Side-chain swaps in a nanobody against a DUF4440 domain protein

The target is a DUF4440 domain-containing protein from Bacteroidota.

Target sequence: MKYFFVLILLGSLTANAQKEEENVKTPIQALFDGMRKADTALMRSSFAPNAQLQTIAKNKEGQMIVRSENIEEFIVSVAKAKEGALDERIKYDAIKIDADLASVWTPYQFYYNSAFSHCGVNSFQLVRLNGQWKIQYIIDTRRKQGCEGQ

Starting nanobody, numbered sequentially rather than by an antibody scheme: QVQLQESGGGLVQPGGSLRLSCAASGFTPTIIAMGWFRQAPGKEREFVAASNSVAGSTNYADSVKGRFTISTDNAKNTVYLQMNSLNSGDTAVYYCAAKDSVRGSVTDPDWYDYWGQGTQVTVSS

Structure prediction before any mutation:
Amino acid sequence: MKYFFVLILLGSLTANAQKEEENVKTPIQALFDGMRKADTALMRSSFAPNAQLQTIAKNKEGQMIVRSENIEEFIVSVAKAKEGALDERIKYDAIKIDADLASVWTPYQFYYNSAFSHCGVNSFQLVRLNGQWKIQYIIDTRRKQGCEGQ
Amino acid sequence: QVQLQESGGGLVQPGGSLRLSCAASGFTPTIIAMGWFRQAPGKEREFVAASNSVAGSTNYADSVKGRFTISTDNAKNTVYLQMNSLNSGDTAVYYCAAKDSVRGSVTDPDWYDYWGQGTQVTVSS
């Protein structure tokens, strides 16, 4: 009796942890599905209020800098794309969850009109607000060489 | 690797016209936007014009609207800048640039992945 109740409790905790990982993936999938579909409402739904989007890149002098991007300008730039033109393909290498905070590490490859363009990693910070996970912060890398499978 | 080569710069009198060309070579099917920037001595590089293939749109700096026209020839992988009614404020090195990402403003030079070496435009009376 005691061991049976303990096993049921542990199974429920494991199932709840797996469900929470899927819930964390939802806004990330919404972002990239939205880009792929040129669906700006879907993209917008993925972000928390006042979320930040940054990139580590080289400037024209070859110096490493961090660029901040206006999220609404990014979303609007997608609005007129042909469906399927903007295709970011990701893997979920790590998902870490603590209460209402999640960190997700996604290696990516970006394709434009089915042609390989560049790769890198997205580093996500997500927050759970009113029971829903939203993207609070993204910073990424980008490169054209050293990309897996390319 | 994408390579960009500008041509068409030179010396012109005020009120005159020039047409700049920028030919892209290498692997170009991933270029989302191409643009022109310029830099005068002692100033920051500034946006002039861009053509965005995703949006099918063009953008111009306020200082050149109505005088400059950007156009493309996709068969030649070439972007053009027709510059009319030139004045001394247009004297600069003009750079062609291209970007592979929909991210970042087309007016921000730090979001462009490829750059030409520049062509000098001099407007003198």

All structures and binding effects described here are computed, not measured at the bench.

Trial 1 makes the swap I31Y in CDR1, and predicted affinity is higher. Like the isoleucine, the tyrosine only grazes target Tyr112, though it also brushes Lys144. The gain may come from rearrangement nearby: binder Pro29 and Thr30 leave target Ala115, Phe27 settles against Phe116 and Lys144, and Val2 also reaches Lys144. This becomes the best design so far.

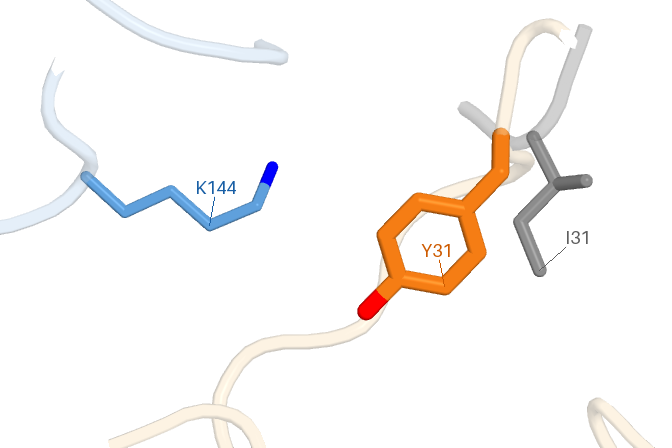
I31Y beside target Lys144, with the old side chain gray, the new one orange and target residues blue. These views use one predicted model apiece and draw its polar contacts as dashes; the description keeps to bonds found in a majority of the models.

Trial 2, D108P+D110T in CDR3, lowers predicted affinity. Both aspartates form salt bridges with target Arg67. The proline makes no lasting contact and the threonine offers a backbone hydrogen bond instead, so the arginine loses its negative partners, a likely cause of the drop. Neither swap is kept.

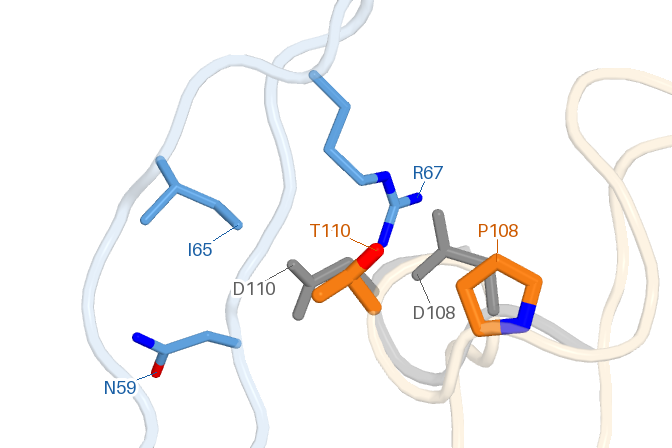
D108P+D110T with target Asn59, Ile65 and Arg67.

Trial 3 tries S101Y+W111D in CDR3. Predicted affinity is lower, and the pair is dropped. Binder Tyr101 packs against target His118 and Arg142, where serine made little contact. However, binder Trp111 lay across target Thr55, Arg67 and Glu69, and the aspartate gives up that packing for a salt bridge to Arg67 while sitting near the like charge of Glu69. That trade may outweigh anything the tyrosine adds.

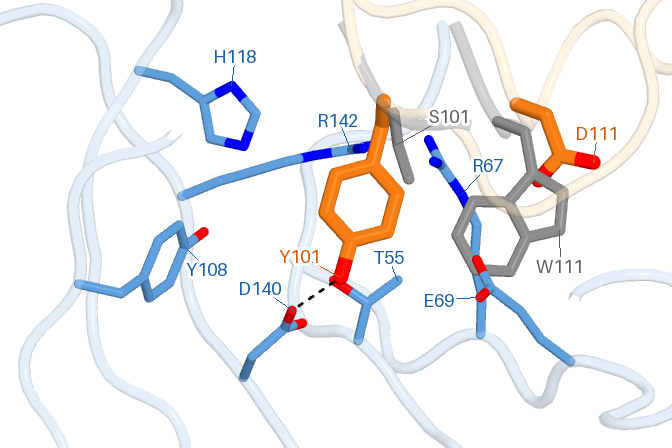
S101Y+W111D among target Thr55, Arg67, Glu69, His118 and Arg142.

Trial 4, T30I in CDR1, leaves predicted affinity about the same. The isoleucine keeps the threonine's contact with target Tyr112 and adds Ala115, while binder Thr28 takes over from Phe27 at target Phe116 and Lys144. Gains and losses appear to cancel, and Thr30 stays.

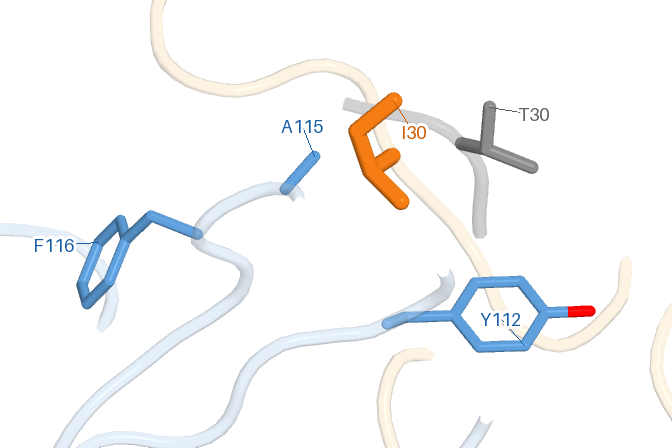
T30I next to target Tyr112, Ala115 and Phe116.

Trial 5 combines F27Y+D100T, and predicted affinity is far lower. In CDR1, binder Tyr27 hydrogen-bonds to the backbone of target Phe116 but lacks the phenylalanine's packing on Phe116 and Lys144. In CDR3, neutral Thr100 cannot replace the aspartate's salt bridge to target Lys144. Both swaps pull contacts from the same lysine, which may explain the large loss, and both are discarded.

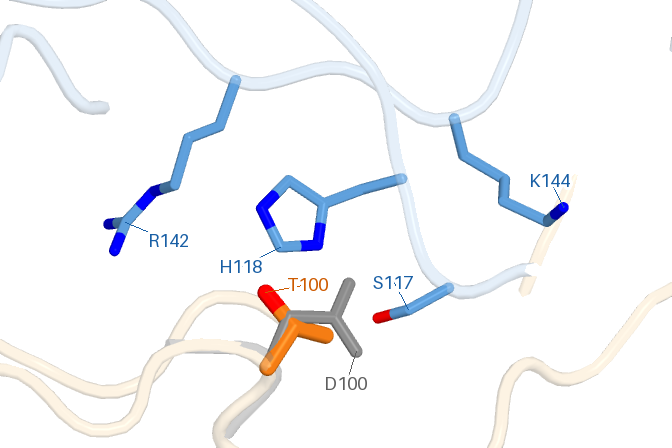
D100T near target Ser117, His118, Arg142 and Lys144.

Trial 6, V54W+Y114I, gives much lower predicted affinity and is not kept. Binder Val54 in CDR2 rests against target Ala81 and Tyr112, and binder Tyr114 in CDR3 against Lys144. The variant has no reliable modelled position on the target, so its contacts cannot be read. Tryptophan may be too bulky for the valine's space, though losing the tyrosine could also matter.

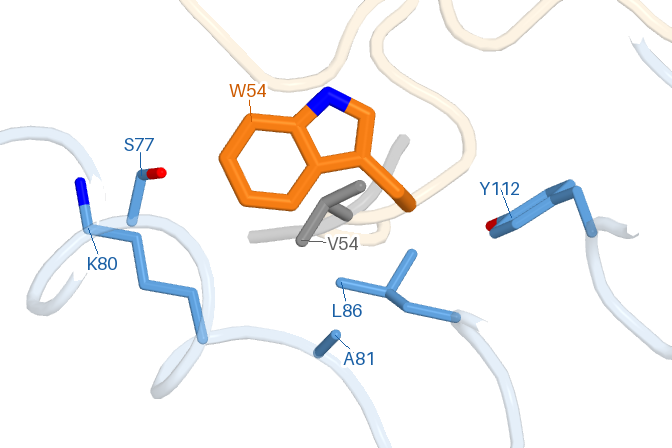
V54W with target Ser77, Lys80, Ala81, Leu86 and Tyr112.

Trial 7 makes V102L+W111F in CDR3, and predicted affinity comes out lower. Binder Val102 touches target Phe74, Ser77, Val78 and Leu86, whereas the longer leucine keeps only Phe74 and Leu86. The smaller ring of binder Phe111 still covers target Arg67 and Glu69 but misses Thr55. Both swaps preserve hydrophobic character yet seem to fit less closely, so the earlier residues remain.

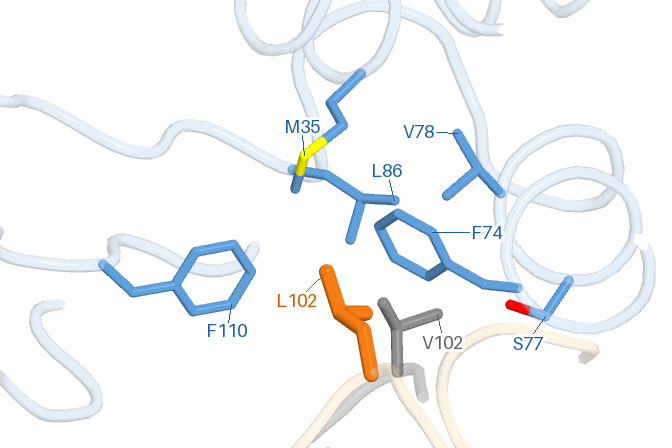
V102L among target Met35, Phe74, Ser77, Val78, Leu86 and Phe110.

Trial 8 is V54F+D100E. Predicted affinity is far lower, with no dependable placement of the binder, and the pair is set aside. An aromatic ring at binder position 54 may again crowd target Ala81 and Tyr112. Glutamate keeps the charge that binder Asp100 presents to target Lys144, but its extra length could misplace it. Either swap could be responsible.

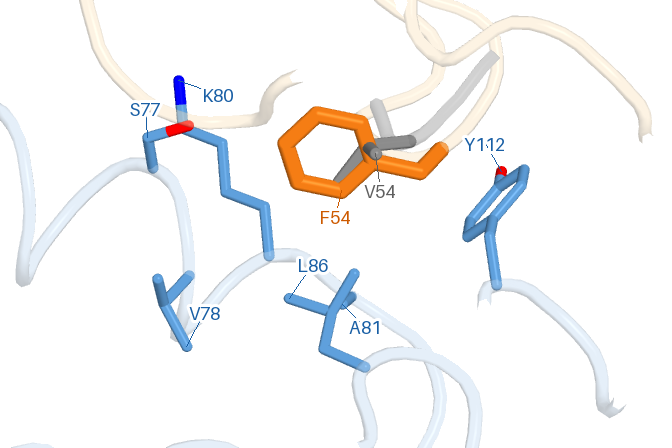
V54F with target Ser77, Val78, Lys80, Ala81, Leu86 and Tyr112.

Trial 9, D100N+Y112I in CDR3, makes predicted affinity much lower and is dropped. The binder's own Tyr112 only skims target Lys58, while Asp100 pairs with target Lys144. Asparagine has a similar shape but no charge, so the missing salt bridge is a plausible cause, although the modelled complex is too uncertain to confirm it.

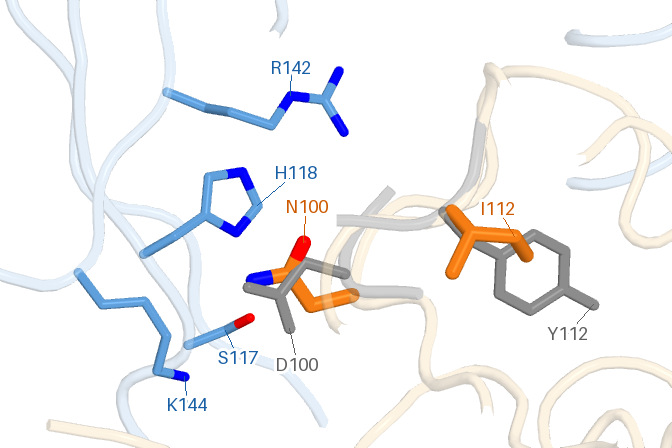
D100N+Y112I with target Ser117, His118, Arg142 and Lys144.

Trial 10 tests R103F+D113Y in CDR3, and predicted affinity is far lower. Binder Arg103 packs against target Leu53, Glu69 and Phe74, hydrogen-bonds to Thr55 and forms salt bridges with Glu69 and Asp140. Binder Asp113 pairs with target Arg142. Neutral rings can make none of these salt bridges, but with no trustworthy model of the complex the cause stays open. Neither swap is kept.

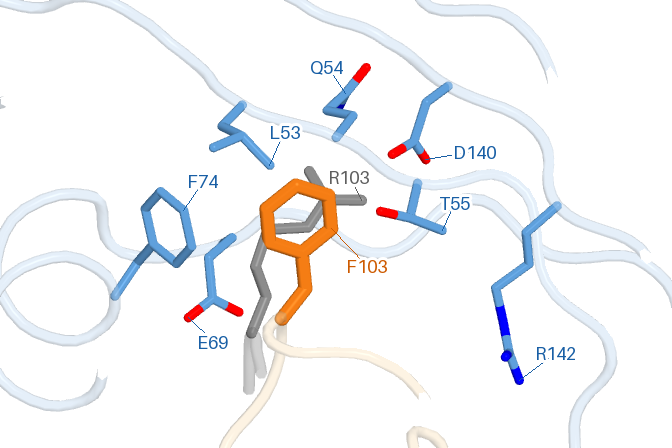
R103F among target Leu53, Thr55, Glu69, Phe74, Asp140 and Arg142.

Trial 11, G104L+Y114M in CDR3, has lower predicted affinity and is discarded. The backbone of binder Gly104 hydrogen-bonds to target Glu69, whereas leucine engages Ser77 and Lys80 on a helix, suggesting a displaced loop. Binder Met114 loses the tyrosine's contact with target Lys144, and Val2 and Phe27 leave that lysine too. New contacts from binder Pro29 and Thr30 apparently do not compensate.

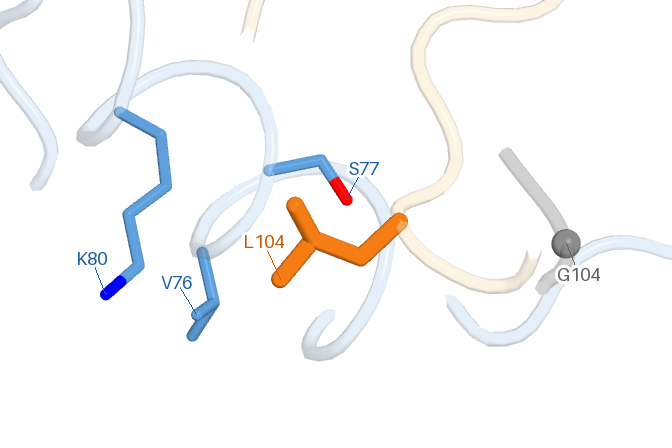
G104L near target Val76, Ser77 and Lys80, with the old binder laid onto the new pose.

Trial 12 makes Y31Q+I32A in CDR1. Predicted affinity is much lower, and the binder finds no well-defined position. Binder Ile32 packs against target Tyr112, with Tyr31 lightly touching it. Smaller side chains could remove that cover or alter the loop's shape. Both original residues stay.

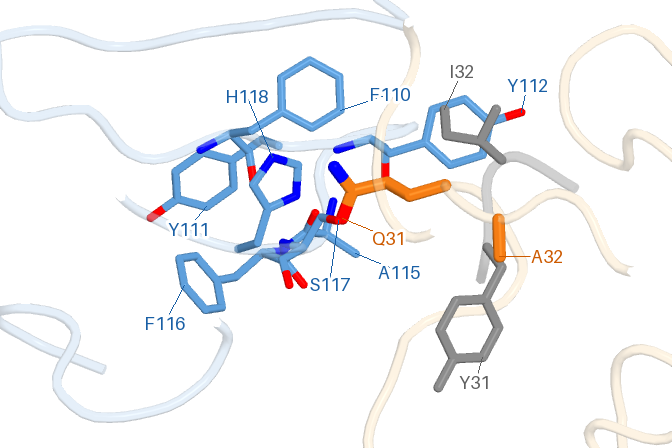
Y31Q+I32A near target Phe110, Tyr112, Ala115 and Phe116, with the variant laid onto the earlier design's pose.

Trial 13 is R103Y alone, and predicted affinity is far lower, so the swap is not kept. Tyrosine gives up the arginine's salt bridges to target Glu69 and Asp140, and no convincing placement emerges. With the rest of this binder unchanged, the ring apparently cannot stand in for arginine.

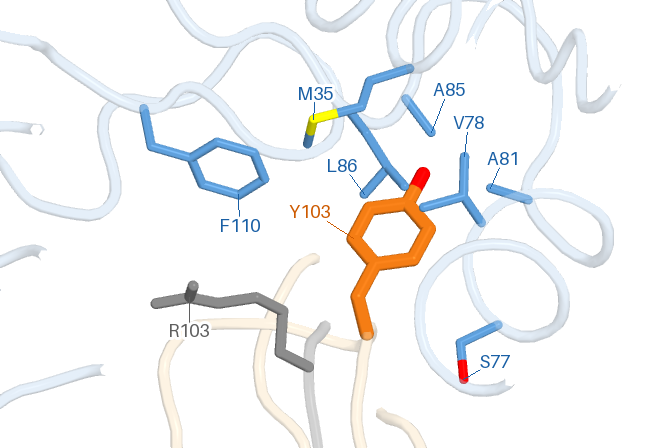
R103Y with target Met35, Ser77, Val78, Leu86 and Phe110, the variant laid onto the earlier design's pose.

Trial 14, A55L+D108S, also gives much lower predicted affinity and is dropped. Binder Ala55 in CDR2 sits against target Lys80, where leucine may lack room, and serine in CDR3 cannot keep the salt bridge from binder Asp108 to target Arg67. The model is too uncertain to separate these effects.

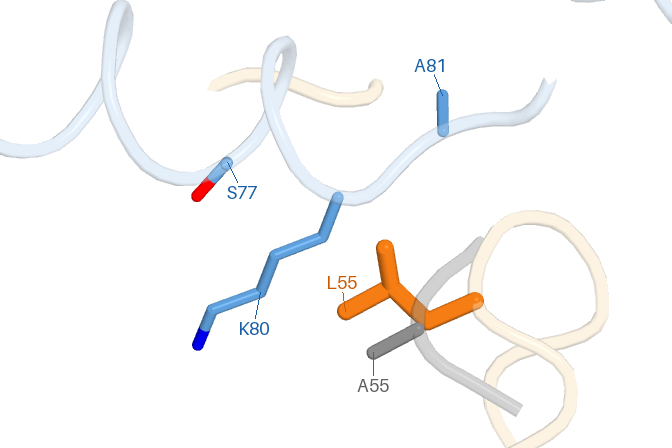
A55L beside target Ser77, Lys80 and Ala81.

Trial 15 combines V54L+R103G, and predicted affinity is higher. Binder Leu54 keeps the contact with target Ala81 and the backbone hydrogen bond to Tyr112, and extends to Ser77 and Leu86. Glycine abandons the arginine's salt bridges and most of its packing, but also removes a positive charge near target Arg142, and binder Ser101 now hydrogen-bonds to Arg142 and Arg67. Fuller packing and relieved repulsion could both contribute, so neither swap gets sole credit. The pair carries forward in the new best design so far.

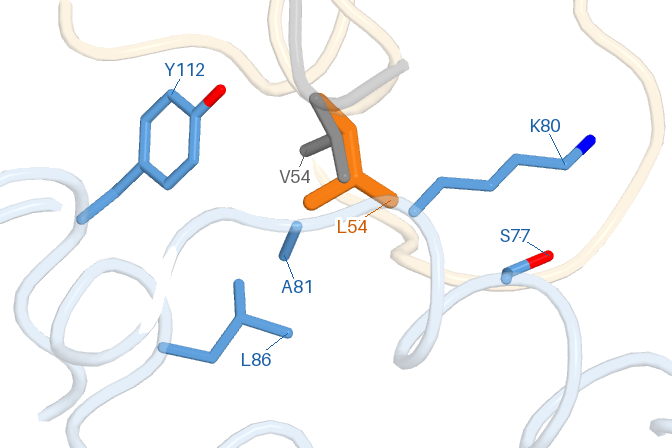
V54L with target Ser77, Lys80, Ala81, Leu86 and Tyr112.

Trial 16, G26A+G103Y, raises predicted affinity again, and both swaps join the best design so far. Binder position 26 in CDR1 has no steady target contact before or after. Binder Tyr103 fills the space the glycine left open, packing against target Leu53, Thr55, Glu69 and Phe74 and hydrogen-bonding to Asp140. Binder Val102 gains target Phe110 and Gly104 regains its bond to Glu69, though Ser101 loses its hydrogen bonds.

The tyrosine is the likelier source of the gain, since it occupies the arginine's site without bringing a positive charge near target Arg142. Yet the same residue greatly lowered predicted affinity in trial 13. The two binders differ only at positions 26 and 54, so Leu54, Ala26 or both seem to make the ring acceptable, in a way the contacts do not explain.

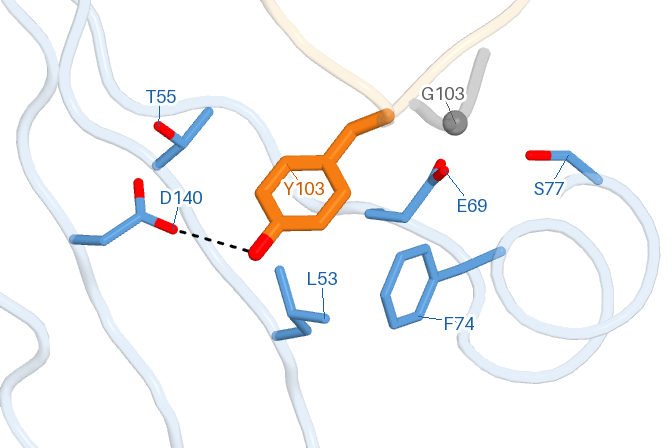
G103Y among target Leu53, Thr55, Glu69, Phe74, Ser77 and Asp140.

Trial 17 makes P29I+D100L, and predicted affinity is far lower, with no reliable placement. Binder Pro29 in CDR1 only grazes target Tyr112, though it may help shape the loop, and leucine at binder position 100 removes the salt bridge to target Lys144. Neither swap is kept.

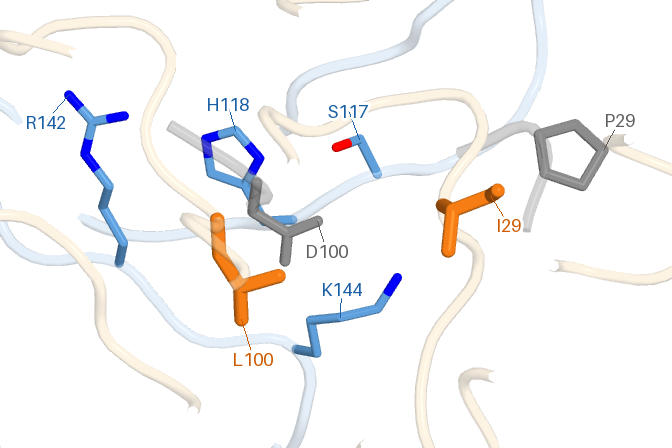
P29I+D100L with target Ser117, His118, Arg142 and Lys144.

The best design overall comes from trial 16 and carries G26A+I31Y+V54L+R103Y relative to the start. Its predicted affinity is far higher than the starting nanobody's, and its interface is modelled with confidence.

Final sequence: QVQLQESGGGLVQPGGSLRLSCAASAFTPTYIAMGWFRQAPGKEREFVAASNSLAGSTNYADSVKGRFTISTDNAKNTVYLQMNSLNSGDTAVYYCAAKDSVYGSVTDPDWYDYWGQGTQVTVSS

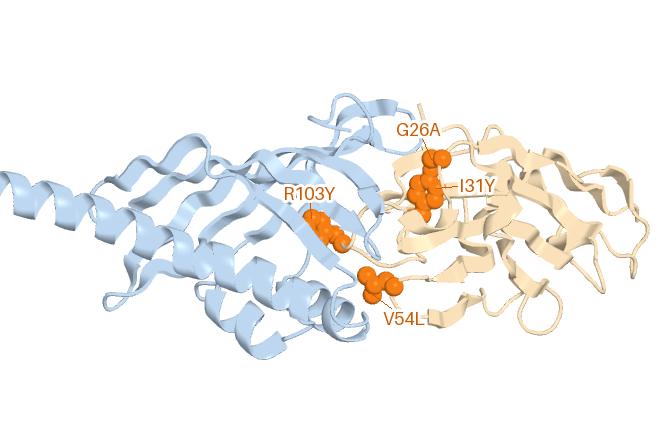
The whole final complex, with the target pale blue, the binder pale orange and the side chains that differ from the start as orange spheres.

The predictions favor a binder whose CDR3 sets acidic side chains against the target's basic ones: Asp100 with Lys144, Asp108 and Asp110 with Arg67, and Asp113 with Arg142. Every variant that replaces one of these has lower predicted affinity, even with glutamate at position 100, although each also carries a second swap.

Among these charges, the models favor closely fitted packing. That means compact binder Val102 against target Phe74 and Phe110, Gly104 with its backbone bonded to Glu69, and the broad ring of Trp111 over Thr55 and Arg67. Binder Tyr103 suits the site between target Leu53, Phe74 and Asp140, but is favored only alongside Leu54 and Ala26. In CDR2, Leu54 fits against target Ala81 and Leu86, with small Ala55 beside Lys80. Binder Ile32 covers target Tyr112, while Tyr31 and Tyr114 lie against Lys144.

The predictions argue against neutralizing the aspartates, putting aromatic rings at binder position 54, enlarging positions 55, 102 or 104, and shrinking positions 32, 111 or 114, all judged from paired swaps. They also caution against dismissing a side chain after seeing it in only one sequence context.